Interviewer: How does a binder hold a loop that sets greasy side chains right beside positive charges? That is the problem at the N-terminus of this target, a rhodanese-like domain-containing protein from Lactococcus.

The target sequence is: MFHIFRQRKTITMPVLLQKLNKGRPVVGDVRERSEYEAGHLKGVRNVPLKELNQLSLANDTPVYVLCQSGKRSKQAYKTLEKKGMIVLDVEGGMNTYKGRVVK

The starting design, a 93-residue minibinder, is: SDEDQARAMAQLRRLARNADVDGMRALFKKLGLDKGDVKDLVKDLMKFHDKHRKDMTRDELTILINVAKFAKQQGDPDAAKLLKLAKAAKAAV

This is the structural model for those sequences.
Amino acid sequence: MFHIFRQRKTITMPVLLQKLNKGRPVVGDVRERSEYEAGHLKGVRNVPLKELNQLSLANDTPVYVLCQSGKRSKQAYKTLEKKGMIVLDVEGGMNTYKGRVVK
Amino acid sequence: SDEDQARAMAQLRRLARNADVDGMRALFKKLGLDKGDVKDLVKDLMKFHDKHRKDMTRDELTILINVAKFAKQQGDPDAAKLLKLAKAAKAAV
Repeated sequence: MFHIFRQRKTITMPVLLQKLNKGRPVVGDVRERSEYEAGHLKGVRNVPLKELNQLSLANDTPVYVLCQSGKRSKQAYKTLEKKGMIVLDVEGGMNTYKGRVVK
Repeated sequence: SDEDQARAMAQLRRLARNADVDGMRALFKKLGLDKGDVKDLVKDLMKFHDKHRKDMTRDELTILINVAKFAKQQGDPDAAKLLKLAKAAKAAV
């Protein structure tokens, strides 16, 4: 079944955490630097919305995006997908995460 | 898997944005997709176009046009109709 338009691909936080535990997925936390430095998931990078152009388009590796509530990562998803990247949006972002964060 | 589906759709959109009809053919071959899958794609796109006729973006219509060109090259019987509809819609945006 082909859904080529307007089907935002998502995963849940628990699924993302499993991937982080098993490997080294490319994960972008699109919150502002101050939010990221106050506490973030281990193994994720800070890529604020204004800095999305720094992500390479030559990579066939999926990029997972997250923010605090899911709102900003939905915007990041659209931007990166339009650049031809393989993108998945983490539903509900950090608001759905109950574990320890790192600084 | 969700990653595999996300990858396939991103690749198809990228190729269609760039009018790379030969690339779309190569992608279908790589994925083991046949003329039945092309028919399903055309069917889904016609349904999507009918539903979103008035609010499709120029980017979406460019993709639609080029997927329809690919499908026409593959011999799909409904591809020419889809292509005509998509070109008319893009001209109106």

Designer: The binder's helices surround the target's Phe2, Ile4, Phe5 and Arg6, and helix 1 also lies against the folded domain near target Ile86. All structures and effects here are computed, not measured in experiments.

Interviewer: The first round is F48W, in binder helix 3. What happens?

Designer: Predicted affinity decreases. Phe48 rests against the target's Phe5 and Arg6, and with tryptophan there is no reliable model of the complex. The larger ring may not fit there.

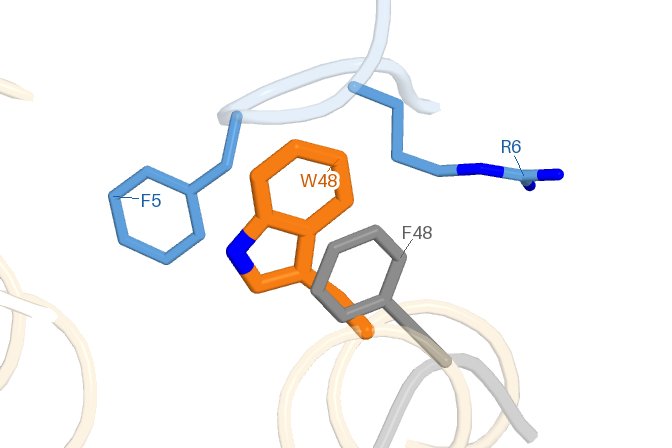
F48W beside target Phe5 and Arg6, with the old side chain gray, the new one orange and target residues blue. Throughout, dashed lines are the polar contacts of just the one model drawn; the description keeps to bonds found in a majority of the models.

Interviewer: What about L33F, in the loop after helix 2?

Designer: Predicted binding is weaker. Leu33 touches target Phe2. Aromatic rings can pair well, but this variant's placement is uncertain, so crowding is only a possible explanation.

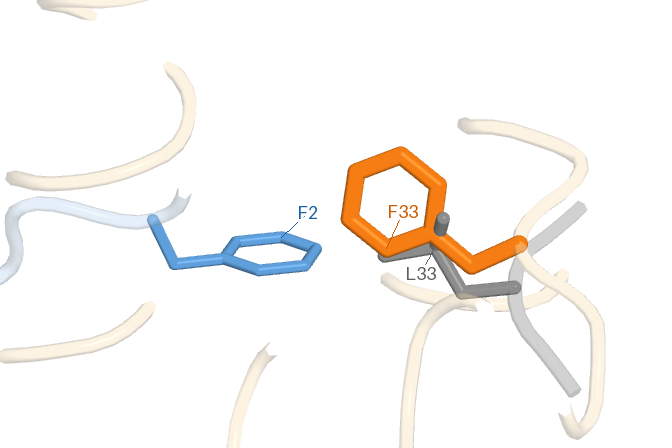
L33F with target Phe2.

Interviewer: And E60F, in helix 4?

Designer: That is a large predicted loss. Glu60 lies against target Phe5 and forms a salt bridge with target Arg6. No dependable pose emerges, but phenylalanine cannot supply the negative charge, which probably matters.

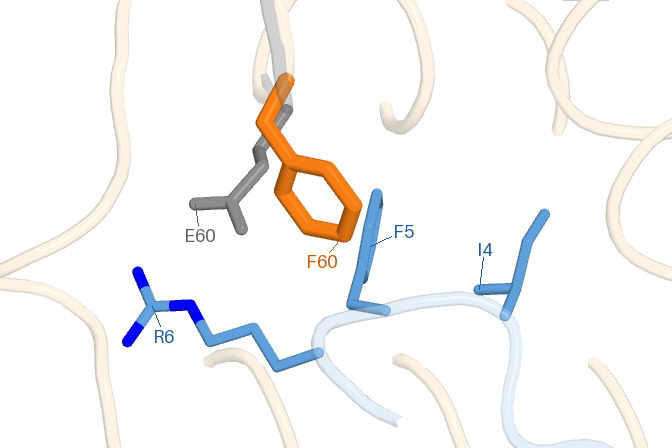
E60F overlaid on the earlier design's pose, with target Ile4, Phe5 and Arg6.

Interviewer: How does F28L, in helix 2, fare?

Designer: Predicted affinity is about the same, so the start remains the running best. Phe28 contacts target Phe2, whereas leucine makes no lasting contact, and binder Arg14 loses its hydrogen bond to the backbone of target Gly84. Neither interaction seems essential here.

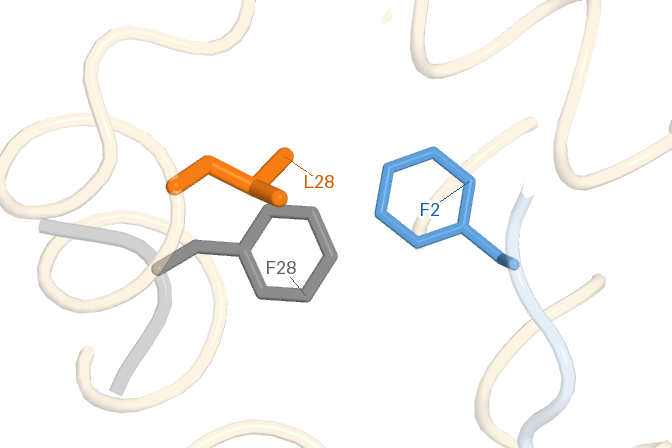
F28L with target Phe2.

Interviewer: What does R13I do in helix 1?

Designer: It weakens predicted binding. Arg13 hydrogen-bonds to the backbone of target Ile4, forms a salt bridge with target Glu81 and packs against both. The variant's geometry is unresolved, but an isoleucine side chain can make neither polar interaction.

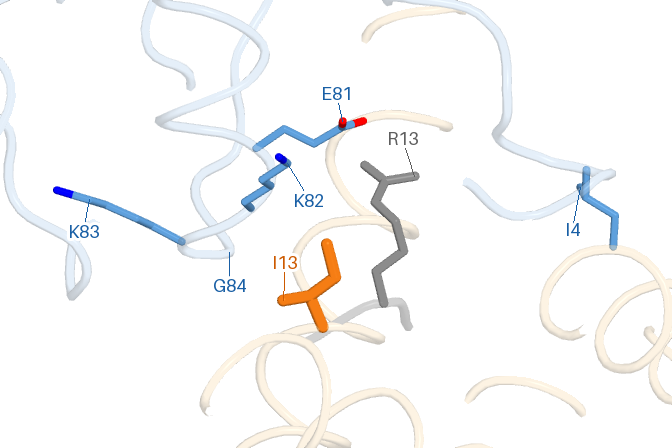
R13I with target Ile4, Glu81, Lys82, Lys83 and Gly84.

Interviewer: And D55H, in the loop after helix 3?

Designer: Predicted affinity decreases. Asp55 holds target Arg6 through a salt bridge and a backbone hydrogen bond. Histidine is mostly neutral, so the missing charge is a plausible cause, though the variant cannot be placed with confidence.

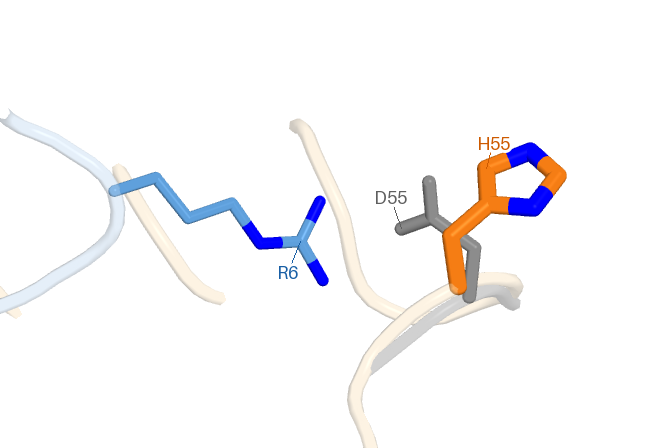
D55H overlaid on the earlier design's pose, with target Arg6.

Interviewer: Back in helix 4, what comes of E60W?

Designer: Predicted binding is much weaker. There is no trustworthy pose, but tryptophan, like phenylalanine, puts a bulky ring where an acid pairs with target Arg6. These mutations cannot separate the cost of added bulk from that of lost charge.

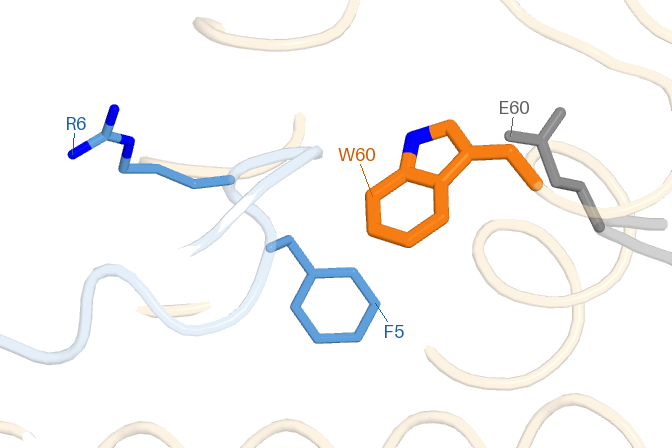
E60W with target Phe5 and Arg6.

Interviewer: What about D55N?

Designer: It gives a predicted loss. Asparagine has nearly the shape of aspartate without its charge, which suggests that the salt bridge to target Arg6 matters in itself. The bound arrangement is too uncertain to confirm that.

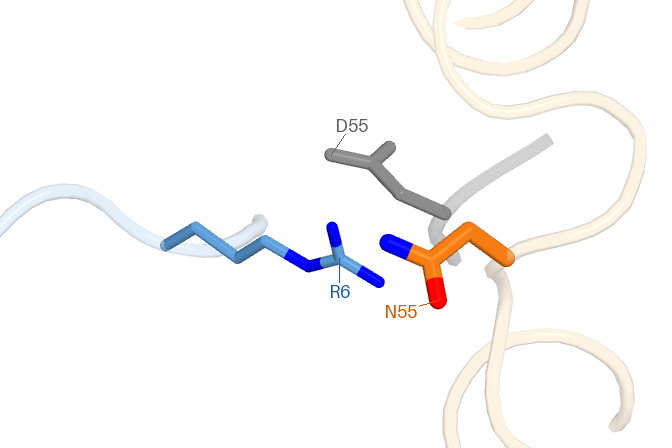
D55N with target Arg6.

Interviewer: How does D37V, in helix 3, compare?

Designer: Predicted binding is essentially unchanged, and the mutation is not kept. Asp37 touches target Phe2, while valine finds no steady partner. Binder Phe28 loses its contact with that residue too, and binder Asp44 its hydrogen bond to that residue's backbone. A new hydrogen bond from binder Arg7 to the backbone of target Asp60 may compensate.

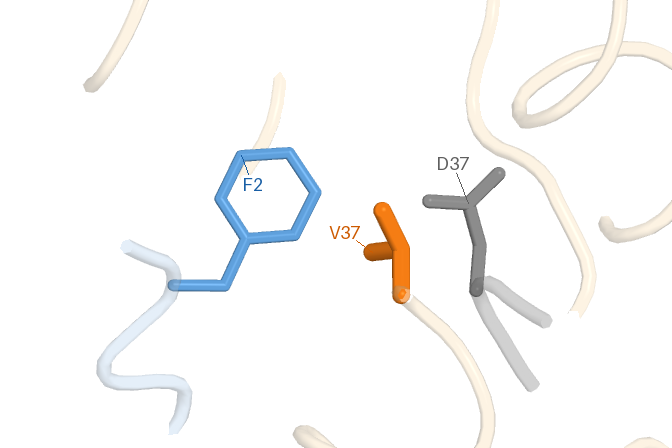
D37V with target Phe2.

Interviewer: And F48M?

Designer: Predicted affinity decreases. Flexible methionine replaces the ring lying against target Phe5 and Arg6, and no clear pose results. Since tryptophan also does worse, the site may prefer phenylalanine's particular size and flat shape.

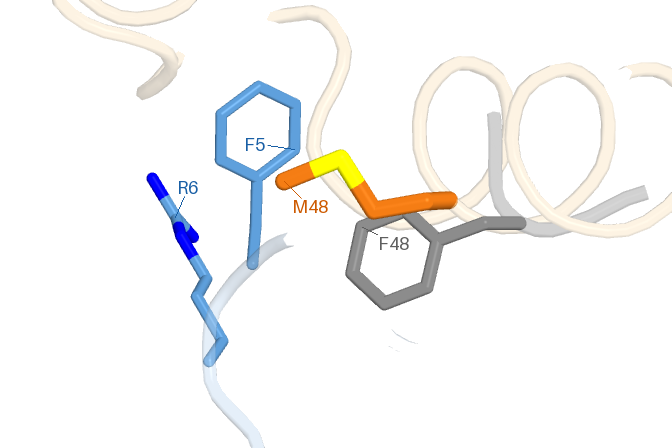
F48M with target Phe5 and Arg6.

Interviewer: What happens with M9I, in helix 1?

Designer: Predicted affinity increases, and this becomes the running best. Like methionine, isoleucine packs against target Phe2 and Ile4. Elsewhere, binder Arg17 gains a hydrogen bond to the backbone of target Lys82, and binder Leu45 meets target Ile4. The binder's Leu12 and Arg13 stop packing against that Ile4, and its Phe28 leaves target Phe2. The interface seems to resettle, with no single contact explaining the result.

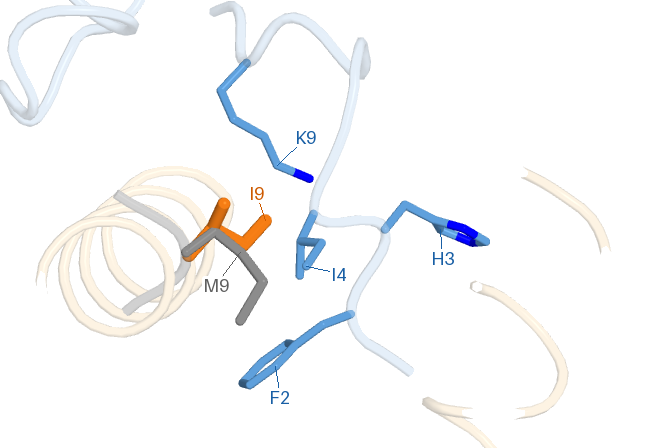
M9I with target Phe2, His3, Ile4 and Lys9.

Interviewer: With Ile9 carried forward, what does R7Y do in the same helix?

Designer: Predicted binding is weaker. Tyrosine keeps arginine's contact with target Ile86, but binder Arg14 loses a salt bridge to target Asp60, so the cost may be indirect.

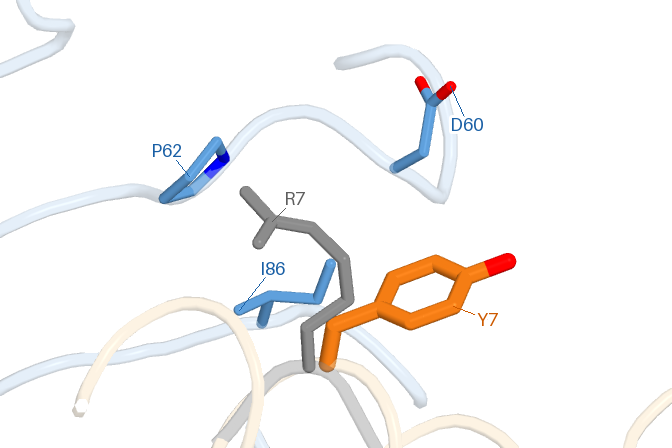
R7Y with target Asp60, Pro62 and Ile86.

Interviewer: And R13V?

Designer: The result is a predicted loss. In the running best, Arg13 still hydrogen-bonds to the backbone of target Ile4. Valine, like isoleucine at this position, leaves the pose in doubt, and both presumably lack the necessary reach and polar tip.

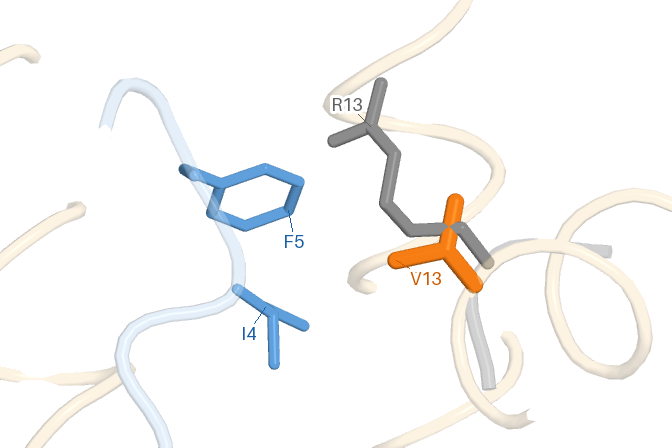
R13V with target Ile4 and Phe5.

Interviewer: What about M56H, in the loop before helix 4?

Designer: Predicted affinity decreases. Met56 sits against target Phe5, whereas histidine only grazes target Arg6. Binder Ile9 also loses contact with target Phe2, and binder Arg17 its hydrogen bond to target Lys82. A polar ring is probably a poorer cover for the target's Phe5.

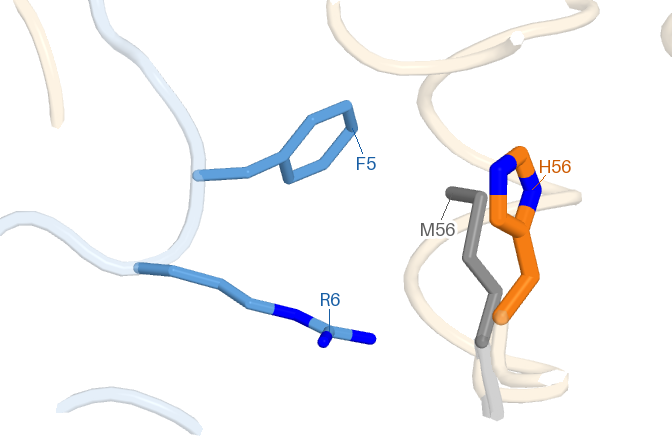
M56H with target Phe5 and Arg6.

Interviewer: How does I9D fare?

Designer: Predicted binding is stronger, making this the running best. Aspartate keeps the contacts with target Phe2 and Ile4 and adds packing against target His3 and Lys9, with a hydrogen bond to the His3 backbone and a salt bridge to Lys9. This position looks hydrophobic, yet it apparently benefits from polar partners within reach.

Nearby, binder Gln5 moves its hydrogen bond from target Lys9 to the backbone of target Met1. Binder Leu12 and Arg13 pack against target Ile4 again, while binder Arg17 lets go of target Lys82.

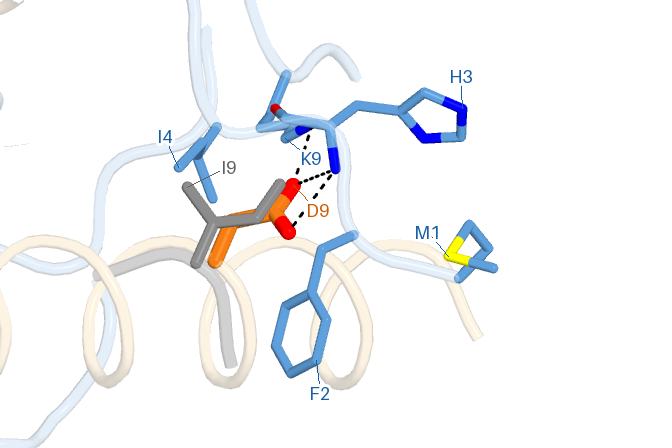
I9D with target Met1, Phe2, His3, Ile4 and Lys9.

Interviewer: With Asp9 now in the binder, what does D55Q do?

Designer: It brings a large predicted loss. Asp55 still pairs with target Arg6 in the running best, and glutamine is both neutral and longer. Either difference could hurt, and there is no reliable structure to decide between them.

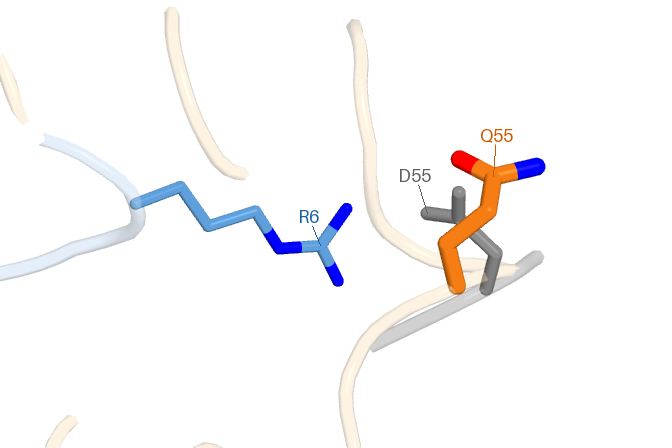
D55Q overlaid on the earlier design's pose, with target Arg6.

Interviewer: And D55K?

Designer: Predicted affinity decreases sharply. The pose is uncertain, but lysine would put a positive charge beside target Arg6. Neutral glutamine also does much worse, so repulsion need not be the main cause. What every replacement here shares is the loss of the acid.

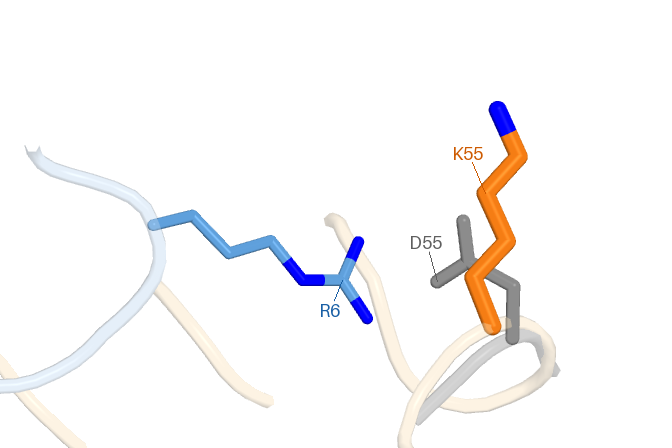
D55K overlaid on the earlier design's pose, with target Arg6.

Interviewer: What comes of D2M, at the start of helix 1?

Designer: It is a large predicted gain, and the mutation is kept. Asp2 only brushes target Thr10 and Leu88, whereas methionine settles against target Lys9 and Leu88. Its long nonpolar side chain probably suits the leucine and the hydrocarbon stem of the lysine.

Binder Leu33 also gains contact with target Met1 as binder Asp40 loses it. Binder Asp9 stops packing against target Lys9 but keeps the salt bridge, and binder Arg13 comes near that lysine, a meeting of like charges that seems tolerated.

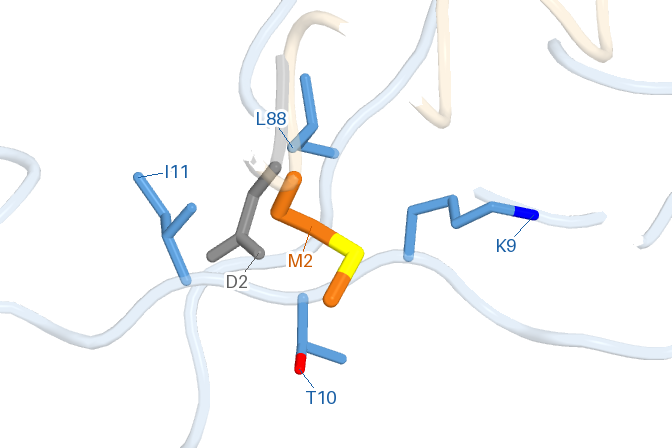
D2M with target Lys9, Thr10, Ile11 and Leu88.

Interviewer: Which design ranks highest overall?

Designer: The one carrying D2M and M9D, the latter reached by way of isoleucine. Its predicted binding is much stronger than the start's, and its interface is modelled with confidence.

Its sequence is: SMEDQARADAQLRRLARNADVDGMRALFKKLGLDKGDVKDLVKDLMKFHDKHRKDMTRDELTILINVAKFAKQQGDPDAAKLLKLAKAAKAAV

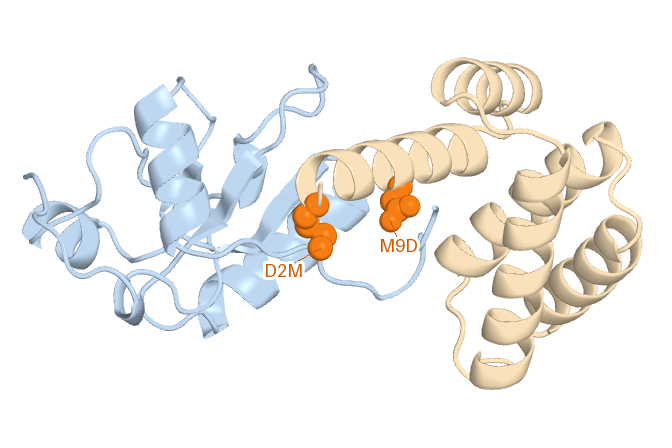
The whole final complex, with the target pale blue, the binder pale orange and the side chains that differ from the start as orange spheres.

Interviewer: So what does this target want from a binder?

Designer: The predictions favor acids facing the basic residues of its N-terminal loop: binder Asp55 and Glu60 for target Arg6, and binder Asp9 for target Lys9. They favor binder Phe48 and Met56 around target Phe5, binder Arg13 reaching the backbone of target Ile4, and binder Met2 against target Leu88. Around target Phe2, leucine is preferred to phenylalanine at binder position 33, while positions 28 and 37 each tolerate the mutation tried.

The changes to avoid in the binder are replacing the acids at 55 and 60, exchanging Phe48 for a larger or more flexible side chain, and putting histidine at 56, tyrosine at 7 or a short branched hydrophobe at 13.